User: The target is 1,4-dihydroxy-6-naphthoate synthase from Cyanophyceae.

Target sequence: MSDDLACMIYADINENELAEKLRRLLSQKNYNASFFLDDNEILVIKNLSFDSIQRQQFPDGFLYFQQIIEIFPDETKTVSLENQIALVSRILQYLWSEGVPAVAACDYENKLPNNGGYKNTVIPWVNSERTKAHKYQD

Starting minibinder: MAGKSRLQAILELMVNDVFRLLDDPESTPEEVREQIRQAMRAFRKARGAEGIPEELREFVEEVSEKLREKFPDDAERLIKYMEEQEEKILR

The predicted pose of the binder on its target:
Amino acid sequence: MSDDLACMIYADINENELAEKLRRLLSQKNYNASFFLDDNEILVIKNLSFDSIQRQQFPDGFLYFQQIIEIFPDETKTVSLENQIALVSRILQYLWSEGVPAVAACDYENKLPNNGGYKNTVIPWVNSERTKAHKYQD
Amino acid sequence: MAGKSRLQAILELMVNDVFRLLDDPESTPEEVREQIRQAMRAFRKARGAEGIPEELREFVEEVSEKLREKFPDDAERLIKYMEEQEEKILR
Repeated sequence: MSDDLACMIYADINENELAEKLRRLLSQKNYNASFFLDDNEILVIKNLSFDSIQRQQFPDGFLYFQQIIEIFPDETKTVSLENQIALVSRILQYLWSEGVPAVAACDYENKLPNNGGYKNTVIPWVNSERTKAHKYQD
Repeated sequence: MAGKSRLQAILELMVNDVFRLLDDPESTPEEVREQIRQAMRAFRKARGAEGIPEELREFVEEVSEKLREKFPDDAERLIKYMEEQEEKILR
């Protein structure tokens, strides 16, 4: 069915900031932590596996990020793969542009920008700010 | 084959989160319901992998027992949801 098009985006950002960013990007009131957009149910949940240390590890630390964005096609609709890729890509690219570490887990990761963020060295990561000390080697 | 090991890791963590909530004296039936919903969705995504039918049955059985102990007023509704999802996944 449409379950093949479902996606989880792990995002390392607190609940309030994520809600505000998603509201701006998607023009949605997301106070309820769930809404429908583009024939998908979008649900934001806290990742109960969050771990402040393990989230720093590359590349599997994403399993320990603060939030999970669940994106599930509406079972009553026909959702194309192309439209699903566009929706997920839009969310990922926005979060990355805002400095948010984000990694998608789904069956079409290889069709997403930066392979959905997995094993990708150019997306934001948890420790990127901690390298500032190396600027002053002189 | 690529990606299935990540789906199984995600499933394992979501299953652990359900039990973590069931063991938490501060958790509510609504919090547990939402985490069960996510775990069942993770089972659905992983359903083609070897061993998933057995793991799913064990999950539903163990969670049902804990729900009856912890949330007796809500347990049968949540168990019915899980059993309906289990049937769809194993079909």

Advisor: Every structure and binding outcome here is predicted by computation rather than measured.

User: What do A2M and R47M do to the binder?

Advisor: Together they bring a predicted gain, and this design becomes the template. Neither loop position had a steady target contact. Now M2 grazes the target's E109, while M47 remains unengaged. Elsewhere, binder M14 meets target M8, but neither mutation can be credited alone.

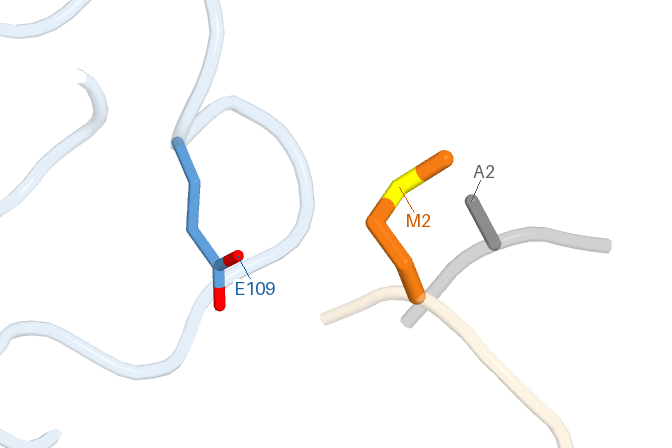
A2M beside target E109, with the old side chain gray, the new one orange and target residues blue. Dashes in these pictures mark polar contacts in a single prediction; only those that persist from model to model count as bonds in the text.

User: What about L13I, in the first helix?

Advisor: It ranks far worse, with no reliable binding pose. L13 rests against the target's L63 and Y64. Isoleucine is equally hydrophobic but branches nearer the backbone, so shape probably matters here.

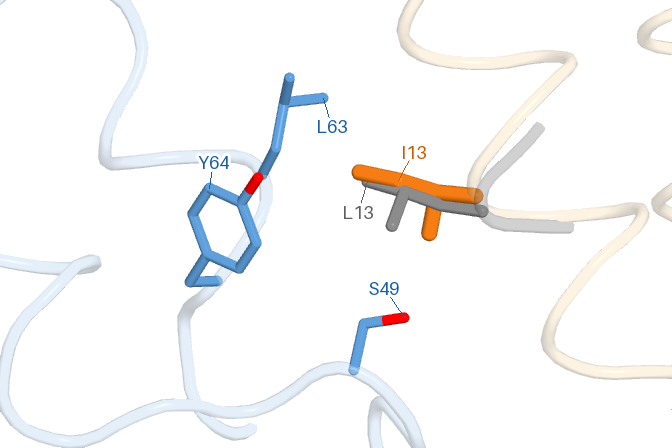
L13I with target S49, L63 and Y64.

User: And Q85Y, in the fourth helix?

Advisor: The ranking is essentially unchanged, so the template stays. Glutamine only brushed the target's D3. Tyrosine hydrogen-bonds to it and lies against the target's M1, apparently to little benefit.

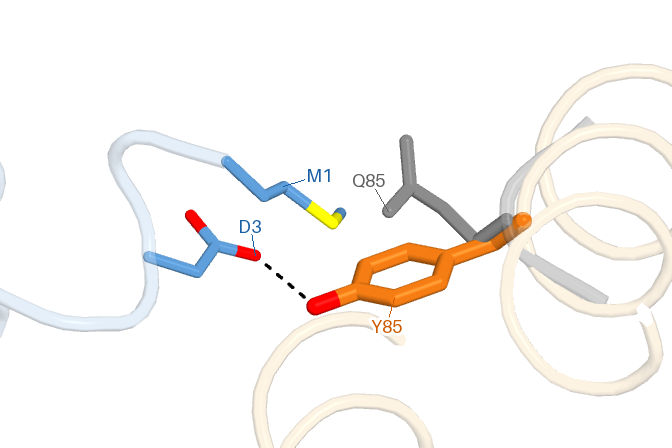
Q85Y with target M1 and D3.

User: How does L13W fare?

Advisor: It is strongly disfavored by the calculation, which cannot place the binder confidently. Tryptophan may be too bulky for leucine's spot against target L63 and Y64.

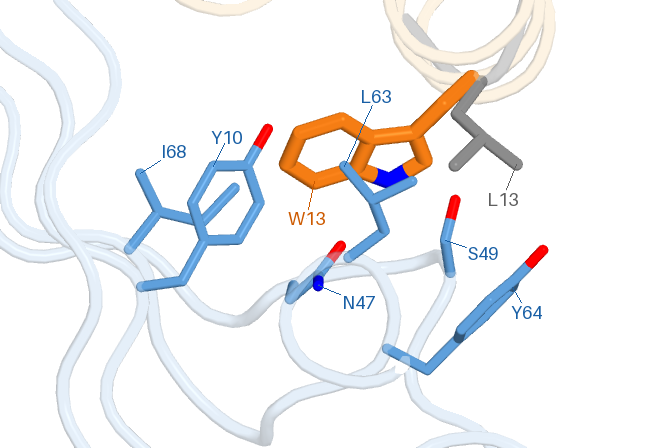
L13W laid onto the earlier pose, with target residues including L63 and Y64.

User: What about M14W, next door?

Advisor: That is a large predicted loss, again without a dependable pose. Flexible M14 fits against the target's M8, where a rigid double ring plausibly cannot settle.

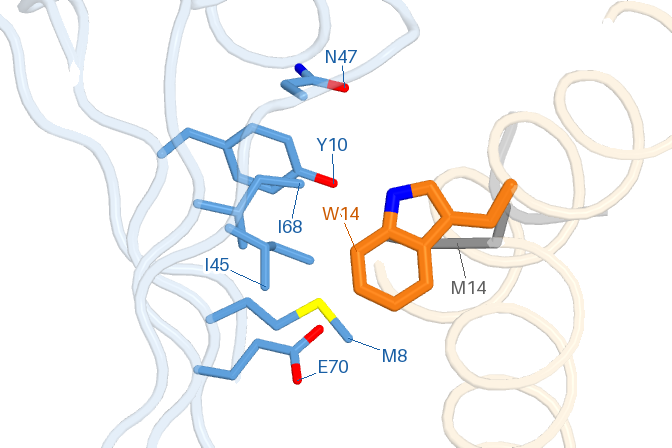
M14W with target residues including M8, I45 and I68.

User: The next step pairs L13I with R44F.

Advisor: The pair ranks far worse and has no trustworthy pose. R44, in the second helix, lay against the target's M1. Since L13I alone already upset the pose, this says little about phenylalanine.

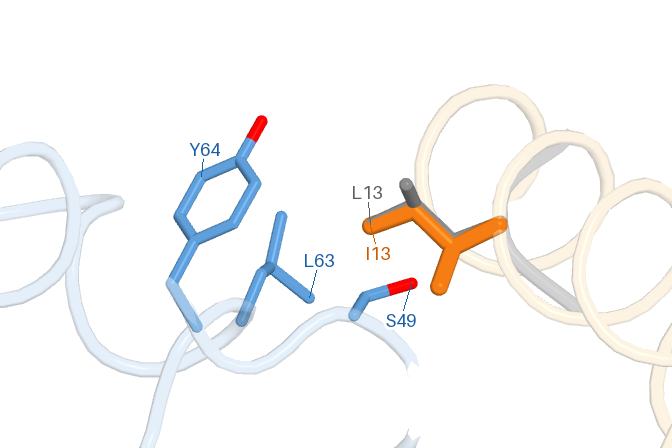
L13I, from the pair with R44F, near target S49, L63 and Y64.

User: And L13M with L21Y?

Advisor: The modelled interface deteriorates sharply, leaving the placement uncertain. Both first-helix leucines made hydrophobic contacts, L13 with target L63 and Y64, and L21 with target L48. Either replacement could be responsible.

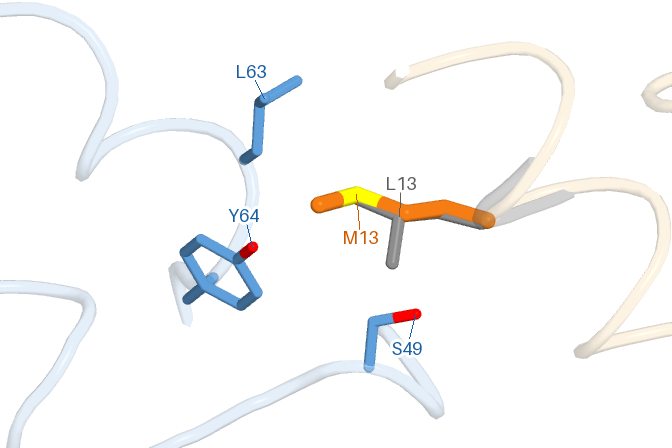
L13M laid onto the earlier pose, with target S49, L63 and Y64.

User: What does K45G do in the second helix?

Advisor: It ranks worse. Lysine formed a salt bridge with the target's D107, and glycine makes no lasting contact. Losing that charge pair is a likely cause, and glycine may also loosen the helix.

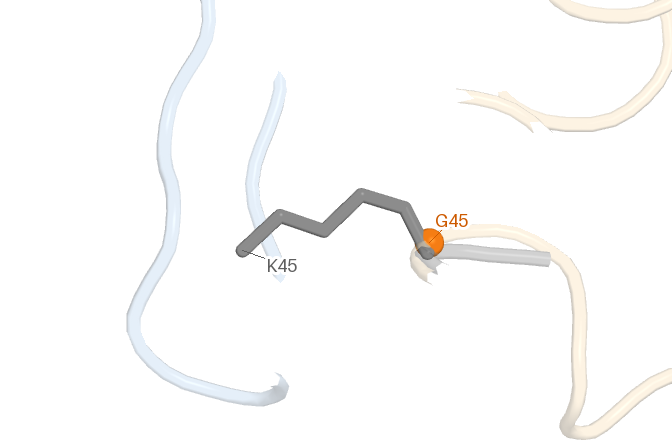
K45G with the old binder laid onto the new pose and no target residue near enough to draw.

User: How about L13V with R37L?

Advisor: This is computed to be highly unfavorable, with no convincing pose. Valine is shorter than the leucine that reached target L63 and Y64. R37L, in the second helix, removes the charge that paired with target E41. This step cannot separate their effects.

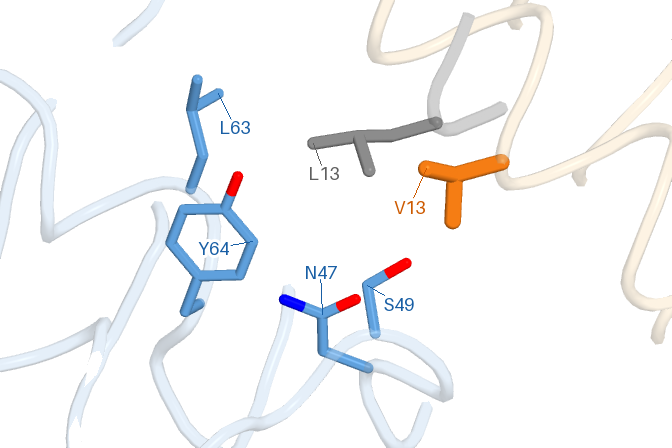
L13V with target N47, S49, L63 and Y64.

User: And R37L with K45R?

Advisor: They rank about level with the template, which stays. L37 gives up the target's E41 and F72 and just skims its L43. R45 trades the salt bridge to target D107 for one to E70, and also meets target M8. Unless R45 compensates, R37L seems tolerable, pointing to L13V in the previous step.

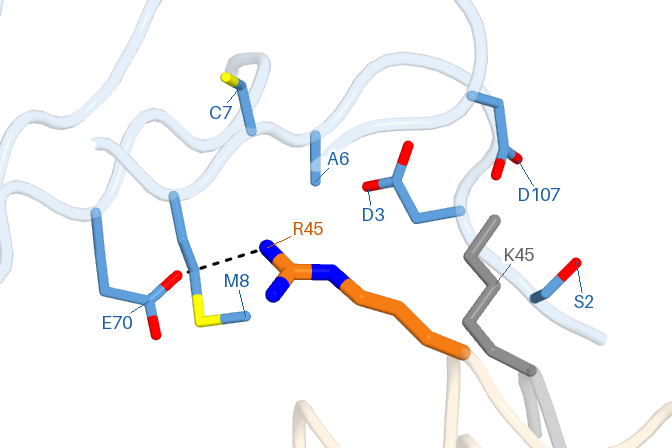
K45R with target residues including M8, E70 and D107.

User: What happens with Q38V, in the second helix?

Advisor: The modelled interface improves, and the mutation is carried forward. Glutamine touched the target's M8, E70 and F72, hydrogen-bonding to E70. Valine sits against target I45 and E70, suggesting that a compact nonpolar group suits this strand surface. Binder M1 also gains a backbone hydrogen bond with target D107, and binder M2 reaches target C106.

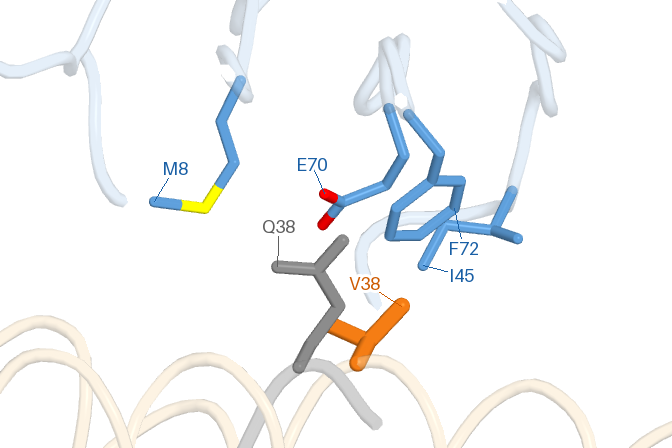
Q38V with target M8, I45, E70 and F72.

User: And R37K?

Advisor: It ranks better and joins the template. Lysine keeps the salt bridge to the target's E41 but lets go of its F72. Binder R41 gains a salt bridge to target E70, so the slimmer side chain may help its neighbor settle.

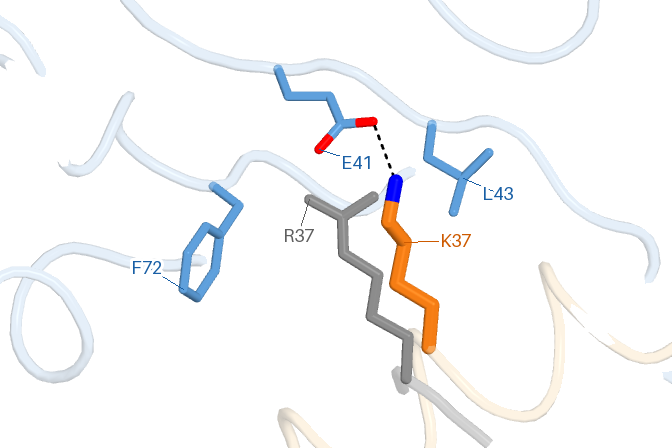
R37K with target E41, L43 and F72.

User: What about R41Y, a helical turn along?

Advisor: The calculation disfavors it. Arginine bridged the target's E41 and E70 while lying against F72. Tyrosine keeps F72 and adds target A6 and M8, but this packing apparently cannot replace the charge pairing.

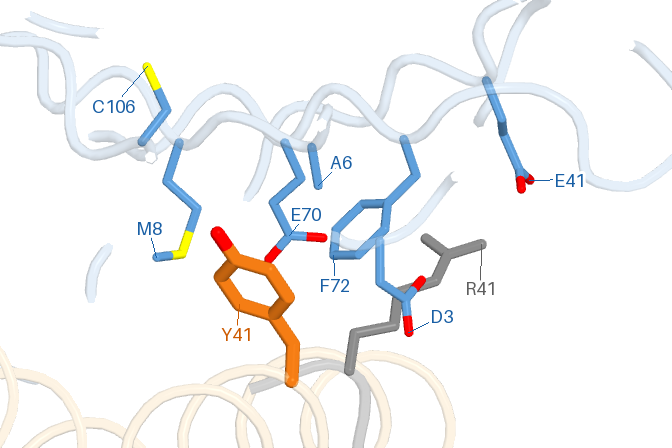
R41Y with target residues including M8, E41, E70 and F72.

User: How do M2H and R44I fare together?

Advisor: They give a large predicted loss. M2 nestled against the target's A105 and C106, with a backbone hydrogen bond to D107, whereas histidine holds no steady contact. I44 still touches target D3 but loses arginine's salt bridges to D3 and E75. Either loss could matter.

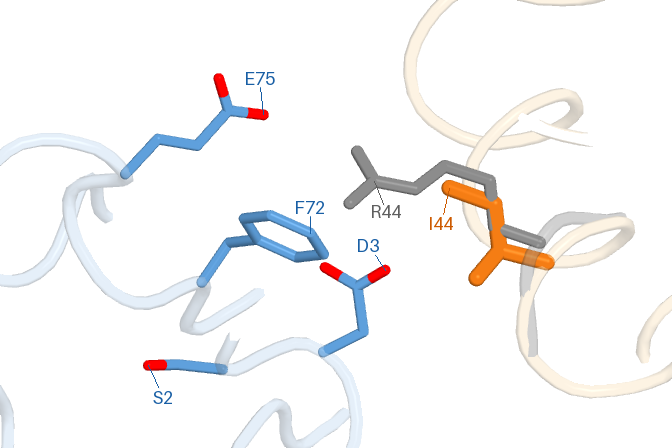
R44I with target S2, D3, F72 and E75.

User: And R20W with R41K?

Advisor: They rank far worse, and no credible pose emerges. R20, in the first helix, hydrogen-bonded to the target's S49, while R41 paired with its E41 and E70. Lysine preserves the charge, making tryptophan a plausible suspect, but neither mutation is isolated.

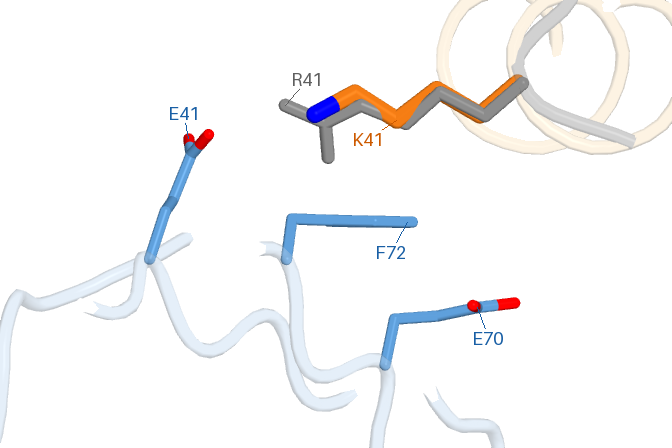
R41K with target E41, E70 and F72.

User: What about A9I with R20F?

Advisor: The combination is computed to be very unfavorable. In the first helix, I9 only grazes the target's L63, as alanine did. F20 loses the hydrogen bond to target S49 and merely brushes L48. Binder M1 and M2 also lose contacts with target A105 to D107, though which mutation causes this is unclear.

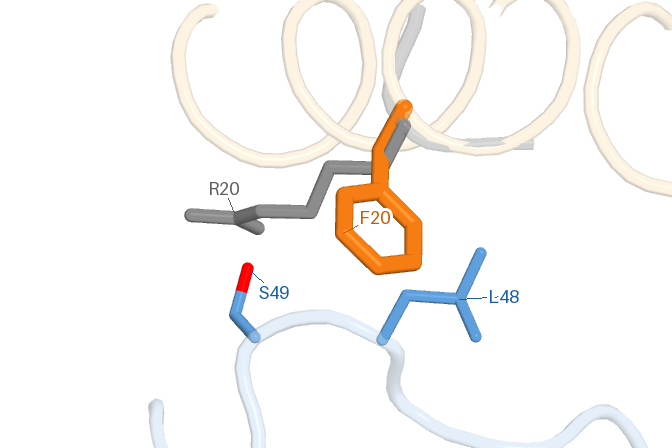
R20F with target L48 and S49.

User: What does D17P do in the first helix?

Advisor: The modelled interface deteriorates severely, with no reliable pose. D17 hydrogen-bonded to the backbone of target L48 and S49, and to the S49 side chain. Proline cannot make those bonds and probably distorts the helix.

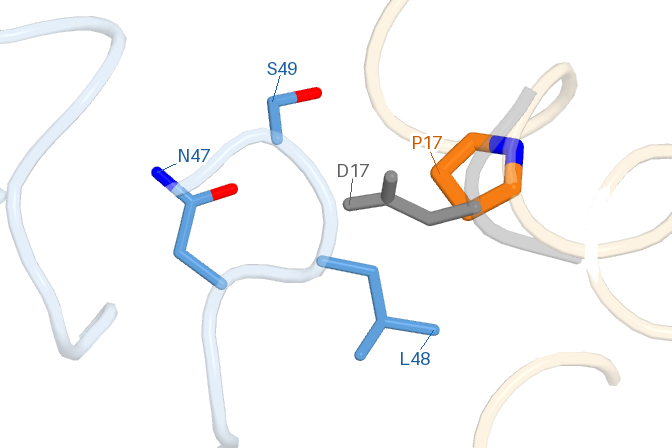
D17P with target N47, L48 and S49.

User: And D17N with E34L?

Advisor: The pair is favored by the calculation and becomes the template. N17 keeps the hydrogen bonds to target S49 and swaps the one to L48's backbone for one to target N47; an amide can both donate and accept. In the second helix, E34 rested on target L43, while L34 lightly touches L43 and I45. Binder Q35 also engages target I45 and the K46 backbone. Either mutation could supply the gain.

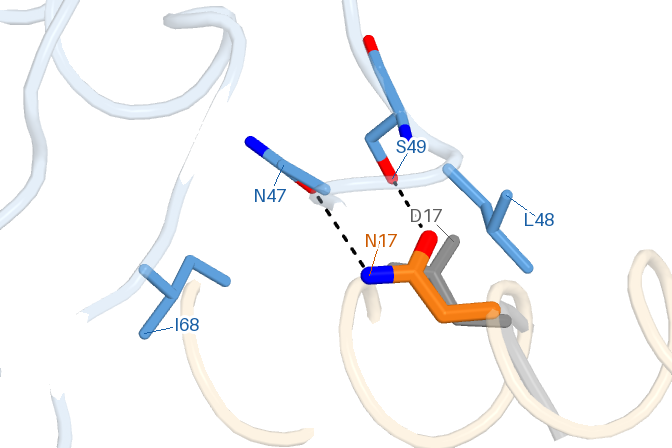
D17N with target N47, L48, S49 and I68.

User: How about K45Q with Q85Y?

Advisor: That is a predicted loss, so the template stays. Q45 loses the salt bridge to target D107 and only skims it and D4. Y85 brushes target F72 and E75, where glutamine had no steady contact. Q85Y was neutral on an earlier template, so the missing charge is the likelier cause.

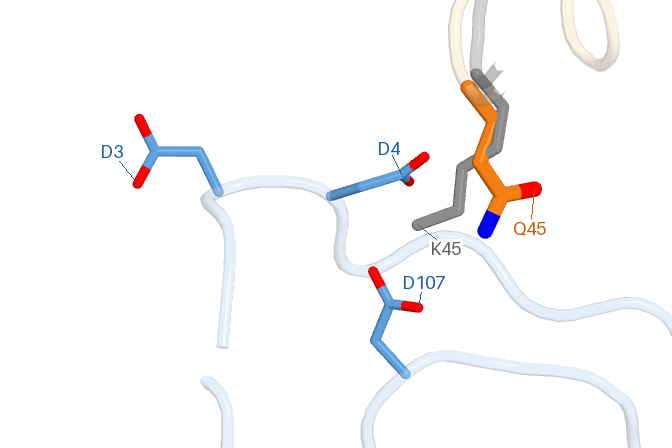
K45Q with target D3, D4 and D107.

User: Which design comes out best overall?

Advisor: The one carrying A2M, R47M, Q38V, R37K, D17N and E34L. It ranks far better than the start, and its interface is predicted with confidence.

Final sequence: MMGKSRLQAILELMVNNVFRLLDDPESTPEEVRLQIKVAMRAFRKAMGAEGIPEELREFVEEVSEKLREKFPDDAERLIKYMEEQEEKILR

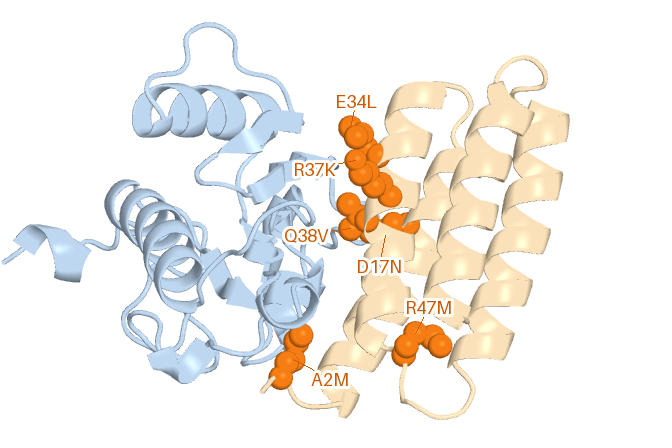
The final complex, with the target pale blue, the binder pale orange and side chains that differ from the start as orange spheres.

User: What does this target want from a binder?

Advisor: The predictions favor well-fitted hydrophobic side chains on the first helix: L13 against target L63, I10 and M14 against target M8, and L21 against target L48. Polar N17 and R20 hydrogen-bond to the target's loop around S49. Near the binder's start, M2 covers target A105 and C106, and R6 pairs with target E109, though R6 and I10 were never varied.

On the second helix, they favor compact V38 against target I45, surrounded by positive charges: K37 for target E41, R41 for E41 and E70, R44 for D3 and E75, and K45 for D107.

They disfavor replacing binder L13, tryptophan at 14, proline at 17 and removing the charge at 41 or 45. Aromatics at 20 also look risky, although they appeared only alongside other mutations.